Client: The target is uroporphyrinogen-III synthase from Erythrobacteraceae: MTKAFAIRPEPGLSKTIAAGAARALPIAGVALFKVIPSGWTLPDLEAFDALLVGSANAFRHGGDKLSALTHLPVLAVGQTTADAARDAGFTVARVGSGGLQQVLDGIGGDFQHLLRLSGEDHVTLSSPADVQITERIVYRIGKVDLPEEVAAQLSKGALVLLHSAEAAQHFVNECNRLGVDRTHVSLCALGPRILEPVGEGWQAARAAASPNENDLLALAIAMCQE

The starting nanobody is: QVQLVESGGGLVQAGGSLRLSCAASGSKFRIPAMGWYRQAPGKQREVVATSFNNGFLRYADSVKGRFTISRDNDKNTVDLQMNNLKPEDTADYYCRALEIGGTGNGKFYWGQGTQVTVSS

Folding the sequences together gives this model.
């Protein structure tokens, strides 16, 4: 049976492995990204009336300084971030469903001075005229090298699940660096745009019919049987 | 639902003092923030002072050193002591409370307002 690998970051990596196991598809996880806490300083807390947060990672990796901010209500991008905020001892005043800009656009006159806790590669926001945003970068996403022993396994025949174009690009760069024989590697992507950076020469490169985990895993199973 | 009742407004000469009071009733959930906003004729509503339930206080720059906010968390009341009043402080003053409970969005409640007029 062809060995299957998934390379997406956590928490998605563990979810994909579990979903594969539920379908009798063993998936080995290879983390090619990690979340790295960044050093940051507390600002003057009197200046703010809320926190603006676009990722649960800010709460997971912001460190002990977060305890000084728990009086500030949180404007969270979505439910996963809101849950992380509550677990960290915060109250949540807003939970978004369409991105952090949409949360920001929907605050009306309720908040004027926001402290944004973000990652290094955060999206740029357009601030409403009556809202001021101060930013602190509390984490970054670091690339992790593909282990040489995994590269050797790939050259002997493997299927690799790809959930993002950034992960696909980093995987290809690492395969080139380590001299992986592409002719033994099949790629199984969540959508066709994910395959744009991978280039030619793979044993197979296919995208799921729809960009969801069920269709991705169904494709992966079919490809493993080939 | 949360209802807010303000009191203490009125007419005062410049240099004088007033104390505003606000009482919240009907809350079923936590109120992590209570405070005062003001709106002068033709101007945007602006924050004056906020008291958080952990004792942290926030003031607008224009009132620091002159105004003092105080809060009784057990009674859900918030007072604003306004000293050394200036004509520029003339406005409608509104109490605001943020109520947060469960997993839904927080809700803001506003009082009806109390007028403060500072004559020169």

Consultant: All structures and binding changes here are computational predictions, not experimental observations.

Client: Numbering each chain sequentially, the first round changes the binder's F to P at position 56, G to T at position 101 and G to L at position 104. What happens?

Consultant: F56, in CDR2, rests against target L45, E46 and H71. In CDR3, G101 has no lasting contact and G104 grazes target R86 and V92. The set is computed to be strongly unfavorable, with no reliable pose to explain why. The starting design remains the template, the best design so far.

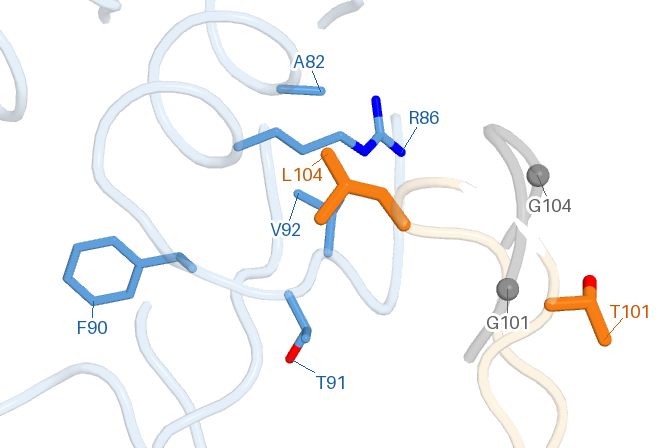
G to L at position 104 and G to T at position 101 are overlaid near target R86, F90 and V92, with old side chains gray, new ones orange and target residues blue. Here and below, any dashes link polar atoms that lie close in one sampled model; the text counts only contacts that most of the models share.

Client: What about N to H at position 54, F to W at position 56 and I to Y at position 100?

Consultant: N54 shares target H71 with F56, while I100 lies along target T91, V92 and A93. This round is computed to be highly unfavorable. No dependable pose emerges. All three side chains grow, so crowding is a possible cause.

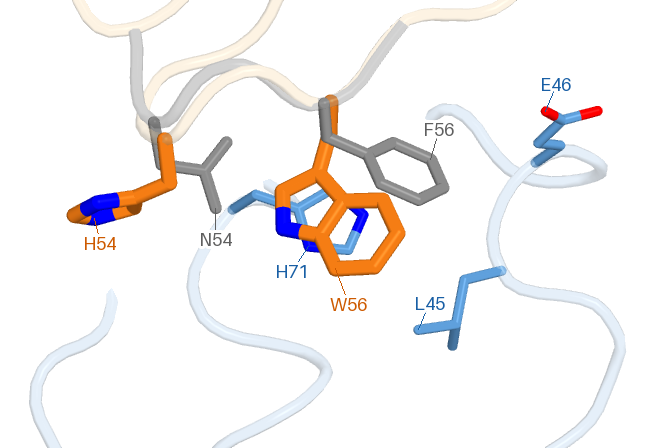
F to W at position 56 and N to H at position 54 appear beside target L45, E46 and H71.

Client: And F to Y at position 52, F to L at position 56 and N to Y at position 105?

Consultant: F52, like F56, meets target H71. N105 touches target R94 and hydrogen-bonds to the V95 backbone. Together they are computed to be very unfavorable. The binder's placement becomes uncertain, and no single substitution can take the blame.

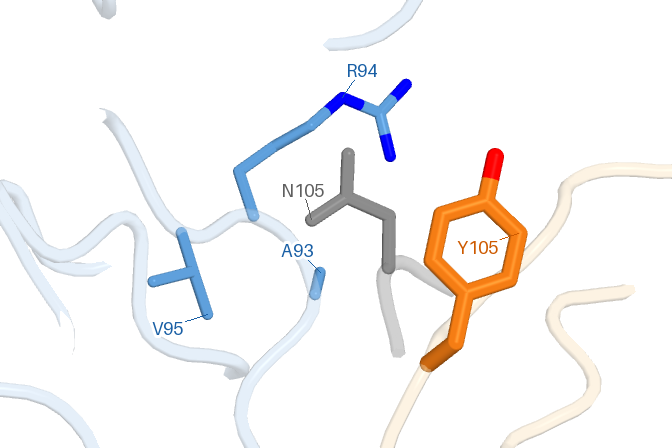
N to Y at position 105 is overlaid near target A93, R94 and V95.

Client: How does G to E at position 102 fare alone?

Consultant: G102 only brushes target R86. Its replacement is computed to be strongly unfavorable. There is no trustworthy pose, and so no sign of the salt bridge one might expect between glutamate and a nearby arginine.

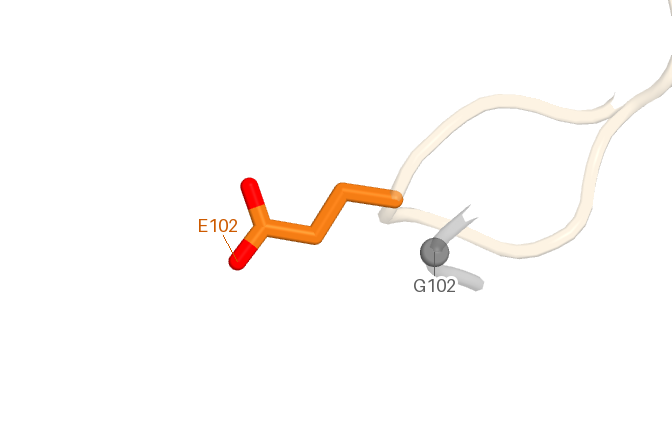
G to E at position 102 is shown with no target residue close enough to draw.

Client: Suppose F to P at position 56 comes with just G to L at position 104?

Consultant: These replace the ring against target L45, E46 and H71 and the glycine near target R86 and V92. The pair is computed to be markedly unfavorable, with no settled pose. Proline might distort CDR2, but its effect is not isolated.

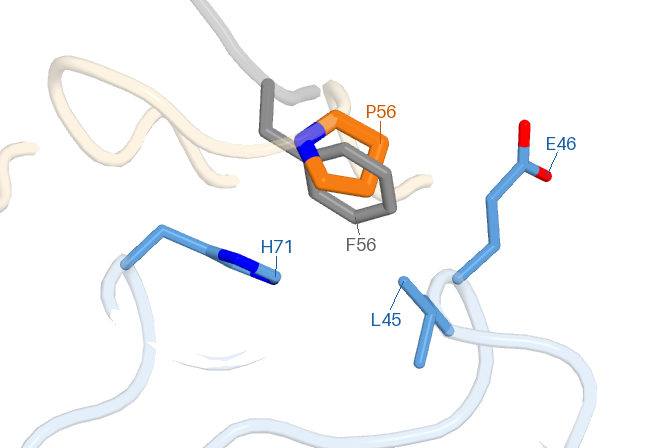
F to P at position 56 is overlaid beside target L45, E46 and H71.

Client: And G to T at position 101 with G to L at position 104?

Consultant: Neither glycine makes much contact with the target. This pairing is computed to be very unfavorable too, and its pose is unresolved. The first round's substitutions can therefore do harm without proline, perhaps by restricting CDR3's flexibility.

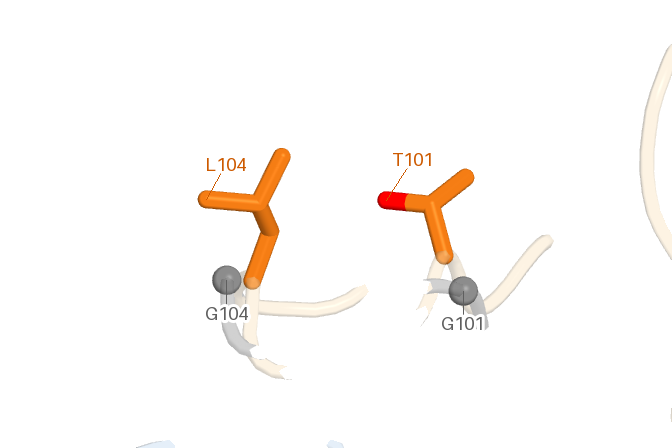
G to L at position 104 and G to T at position 101 appear with no target residue in drawing range.

Client: What does R to Y at position 58 do?

Consultant: R58, in CDR2, lies against target E46 and H113, hydrogen-bonding to H113 and to the backbone of E46. Tyrosine is computed to be strongly unfavorable here. No reliable pose remains, probably because a rigid, neutral ring cannot reproduce arginine's charge and flexible reach.

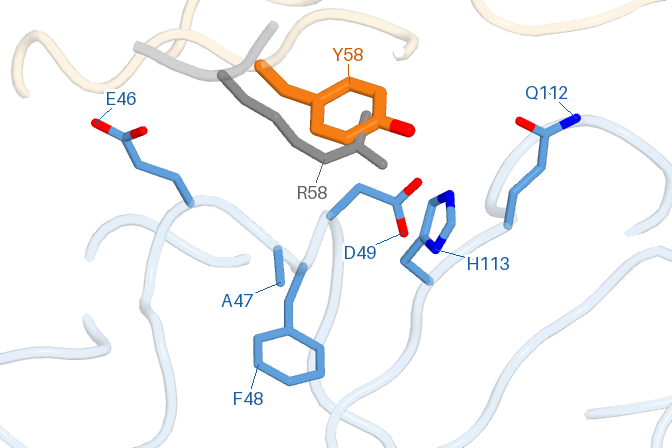
R to Y at position 58 is shown with target E46, D49 and H113.

Client: How about F to V at position 56?

Consultant: This removes the ring lying on target L45, E46 and H71. The substitution is computed to be highly favorable, and the variant becomes the template. V56 still touches target E46 and H71, and binder F52 gains target D49. Target E46 loses its backbone hydrogen bond with binder R58 and its salt bridge with framework K64. A smaller side chain may let CDR2 settle better, though the contacts alone do not explain so large a gain.

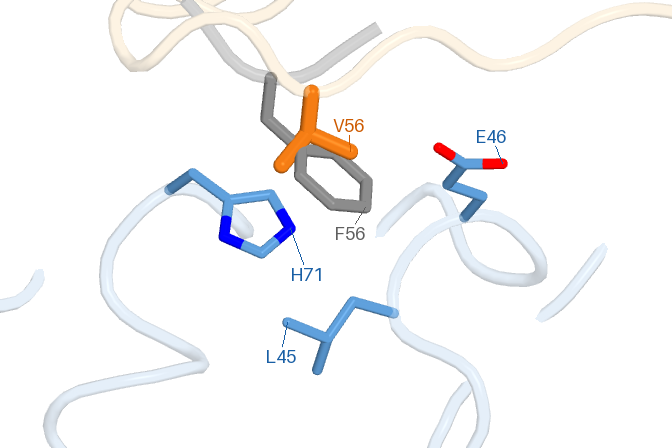
F to V at position 56 appears against target L45, E46 and H71.

Client: On that template, what comes of G to T at position 101, G to E at position 102 and G to L at position 104?

Consultant: G101 has no steady partner, G102 skims target R86, and G104 skims R86 and V92. The trio is computed to be favorable and joins the template. T101 and E102 make no lasting contact, but L104 nestles against target R86, G89 and F90 and forms a backbone-to-backbone hydrogen bond with V92. Framework Y37 and Q44 gain hydrogen bonds to the backbones of target D110 and G108, respectively. Meanwhile F52 loses target D49, and I100 loses target V92 and A93.

Leucine's added packing is a plausible contributor. Yet these same substitutions appear in unfavorable rounds earlier, so the benefit may require V56, all three together, or both.

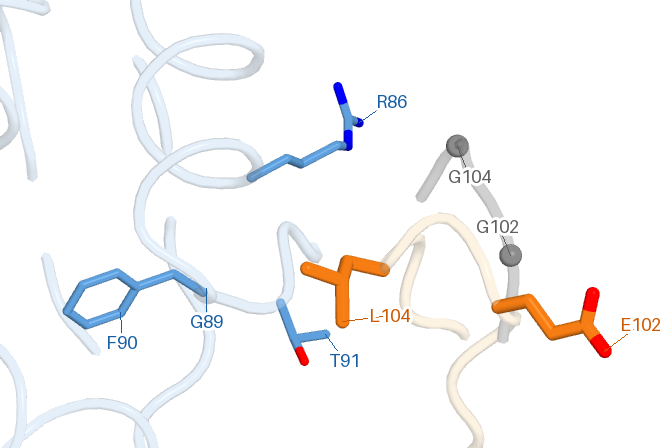
G to L at position 104 and G to E at position 102 are overlaid with target R86, G89, F90 and T91.

Client: What follows from L to S at position 57?

Consultant: L57, in CDR2, hardly reaches target E46. Serine is computed to be very unfavorable, so the template keeps leucine. S57 makes the same faint contact, and binder R58 gains a hydrogen bond and packing with target H113. However, Y37 stops packing against target D110, and Q44 loses target G108 and G109. Leucine may support the binder's own shape and thus its orientation.

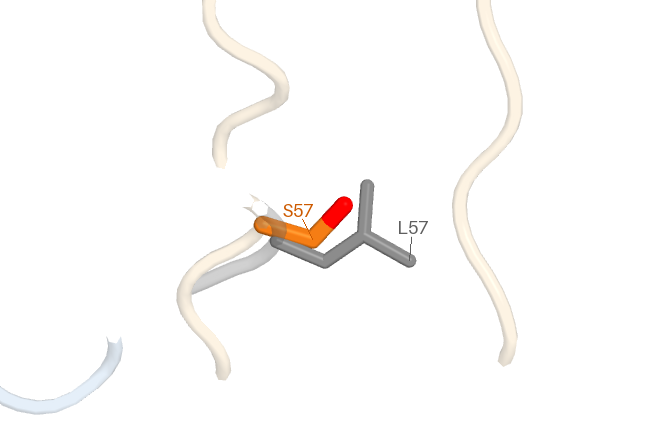
L to S at position 57 is shown with no target residue near enough to draw.

Client: And L to I at position 57, L to D at position 98 and F to Y at position 108?

Consultant: L57 grazes target E46. In CDR3, L98 sits on target P73, and F108 on target A93 and F111. The combination is computed to be strongly unfavorable, without a credible pose. Placing a charge against nonpolar P73 is one suspect.

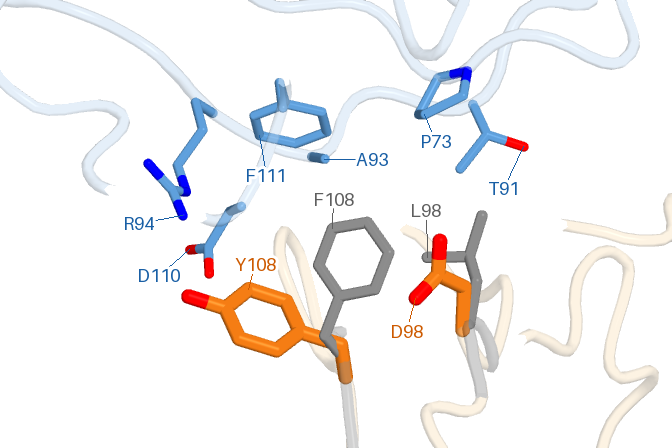
F to Y at position 108 and L to D at position 98 are overlaid near target P73, A93 and F111.

Client: What of F to H at position 52, V to N at position 56 and R to W at position 96?

Consultant: F52 covers target H71 and L72, V56 meets target E46 and H71, and R96 hydrogen-bonds to the target's D110 backbone. These substitutions are computed to be highly unfavorable. Placement is uncertain, but a more polar CDR2 or the loss of arginine's hydrogen bond could be responsible.

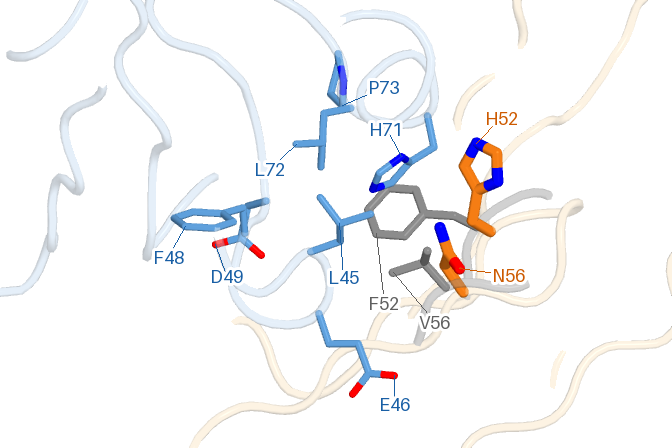
F to H at position 52 and V to N at position 56 are overlaid by target E46, H71 and L72.

Client: How do Y to P at position 59, I to V at position 100 and G to D at position 106 fare?

Consultant: Y59 brushes target E46, I100 touches target T91, and G106 pairs backbones with target V92. The result is computed to be markedly unfavorable, and no firm pose emerges. Introducing proline or replacing that closely paired glycine might strain the backbone.

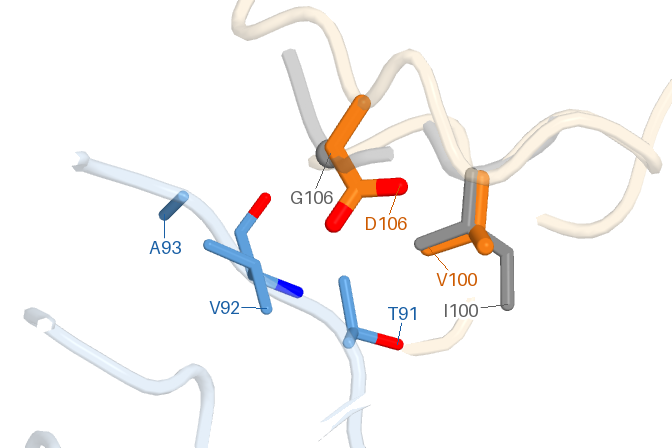
G to D at position 106 and I to V at position 100 are overlaid along target T91, V92 and A93.

Client: And V to L at position 56 with I to V at position 100?

Consultant: V56 contacts target E46 and H71, and I100 contacts target T91. This pair is computed to be favorable and enters the template. L56 additionally reaches target L45, V100 keeps T91, and the backbone of binder L57 gains a hydrogen bond to target E46. Hydrogen bonds from Q44 to target G108 and from N54 to target H71 disappear, as does F108's contact with target A93. Leucine may fill the site without phenylalanine's bulk, but neither substitution is isolated, and each also occurs in an unfavorable round.

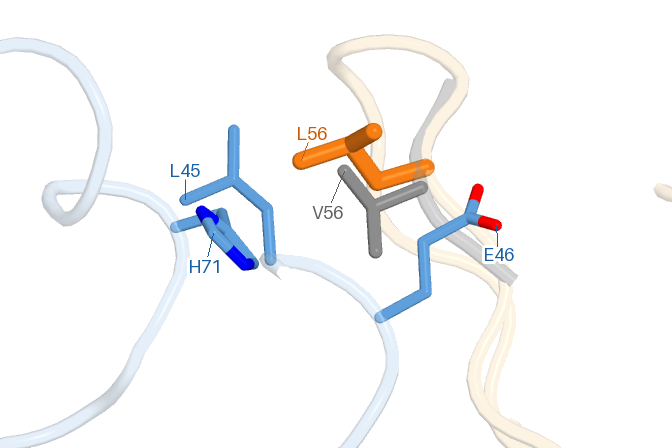
V to L at position 56 is shown against target L45, E46 and H71.

Client: What about F to Y at position 52, G to L at position 55 and L to E at position 104?

Consultant: F52 leans on target H71 and L72, G55 skims target E46, and L104 lies on target R86, G89 and F90 while pairing with V92. The set is computed to be strongly unfavorable, leaving no dependable pose. Added polarity at packing sites, or a strained CDR2 turn, could account for it.

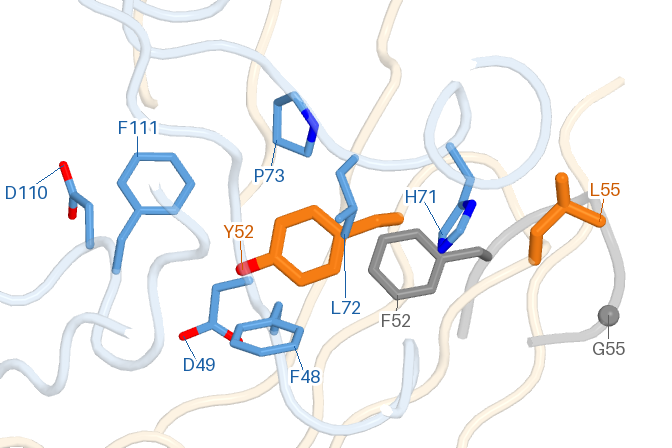
F to Y at position 52 and G to L at position 55 appear with target D49, H71 and L72.

Client: And R to E at position 58 with N to R at position 105?

Consultant: R58 now touches target A47 and forms a salt bridge with D49, while N105 hydrogen-bonds to target R86. Changing both is computed to be very unfavorable. The pose is unresolved, but repulsion seems plausible, since each new side chain would face a like charge.

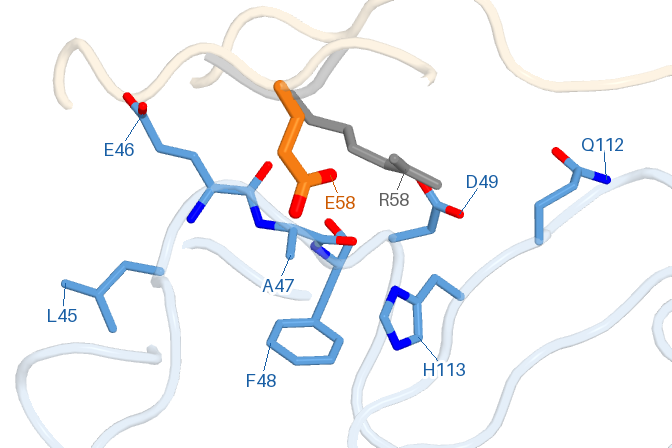
R to E at position 58 is overlaid near target E46, A47 and D49.

Client: Which design comes out best, and what does this target want?

Consultant: The best is the template from round fourteen: QVQLVESGGGLVQAGGSLRLSCAASGSKFRIPAMGWYRQAPGKQREVVATSFNNGLLRYADSVKGRFTISRDNDKNTVDLQMNNLKPEDTADYYCRALEVTETLNGKFYWGQGTQVTVSS

It carries L56, V100, T101, E102 and L104. Relative to the start, it is computed to be highly favorable, with a confidently predicted interface.

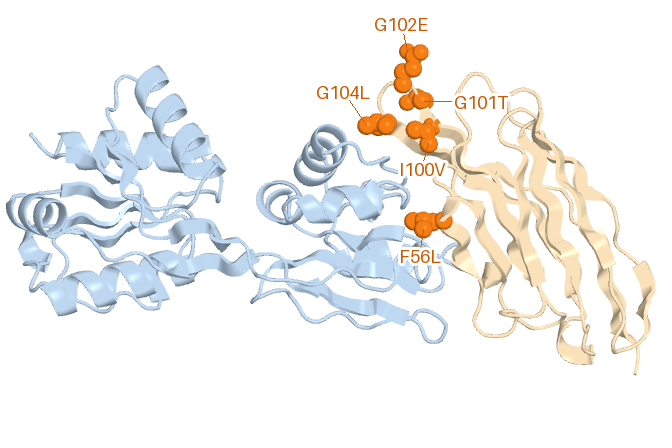
The final complex shows the target in pale blue and the binder in pale orange, with side chains that differ from the start as orange spheres.

Consultant: In CDR2, the predictions favor aromatic F52 on target H71 and L72, an aliphatic residue at position 56 beside target E46 and H71, and positive R58 facing target D49. They also favor keeping L57, whose backbone bonds to target E46.

In CDR3, they favor nonpolar V100 on target T91, L104 on target R86, G89 and F90, and F108 on target P73 and F111. Neutral, polar N105 bonds to target R86, while L104 and G106 pair with the target's V92 backbone. Binder R96 and framework Y37 and R45 hold target D110, and binder residues 45 to 47 meet target Q112.

The clearest things to avoid are serine at position 57 and tyrosine at position 58. Grouped substitutions argue more tentatively against CDR2 prolines, polar groups at packing sites and like charges face to face. Context also matters: the three glycine replacements carried forward are predicted to help only when made together, after position 56 has become smaller.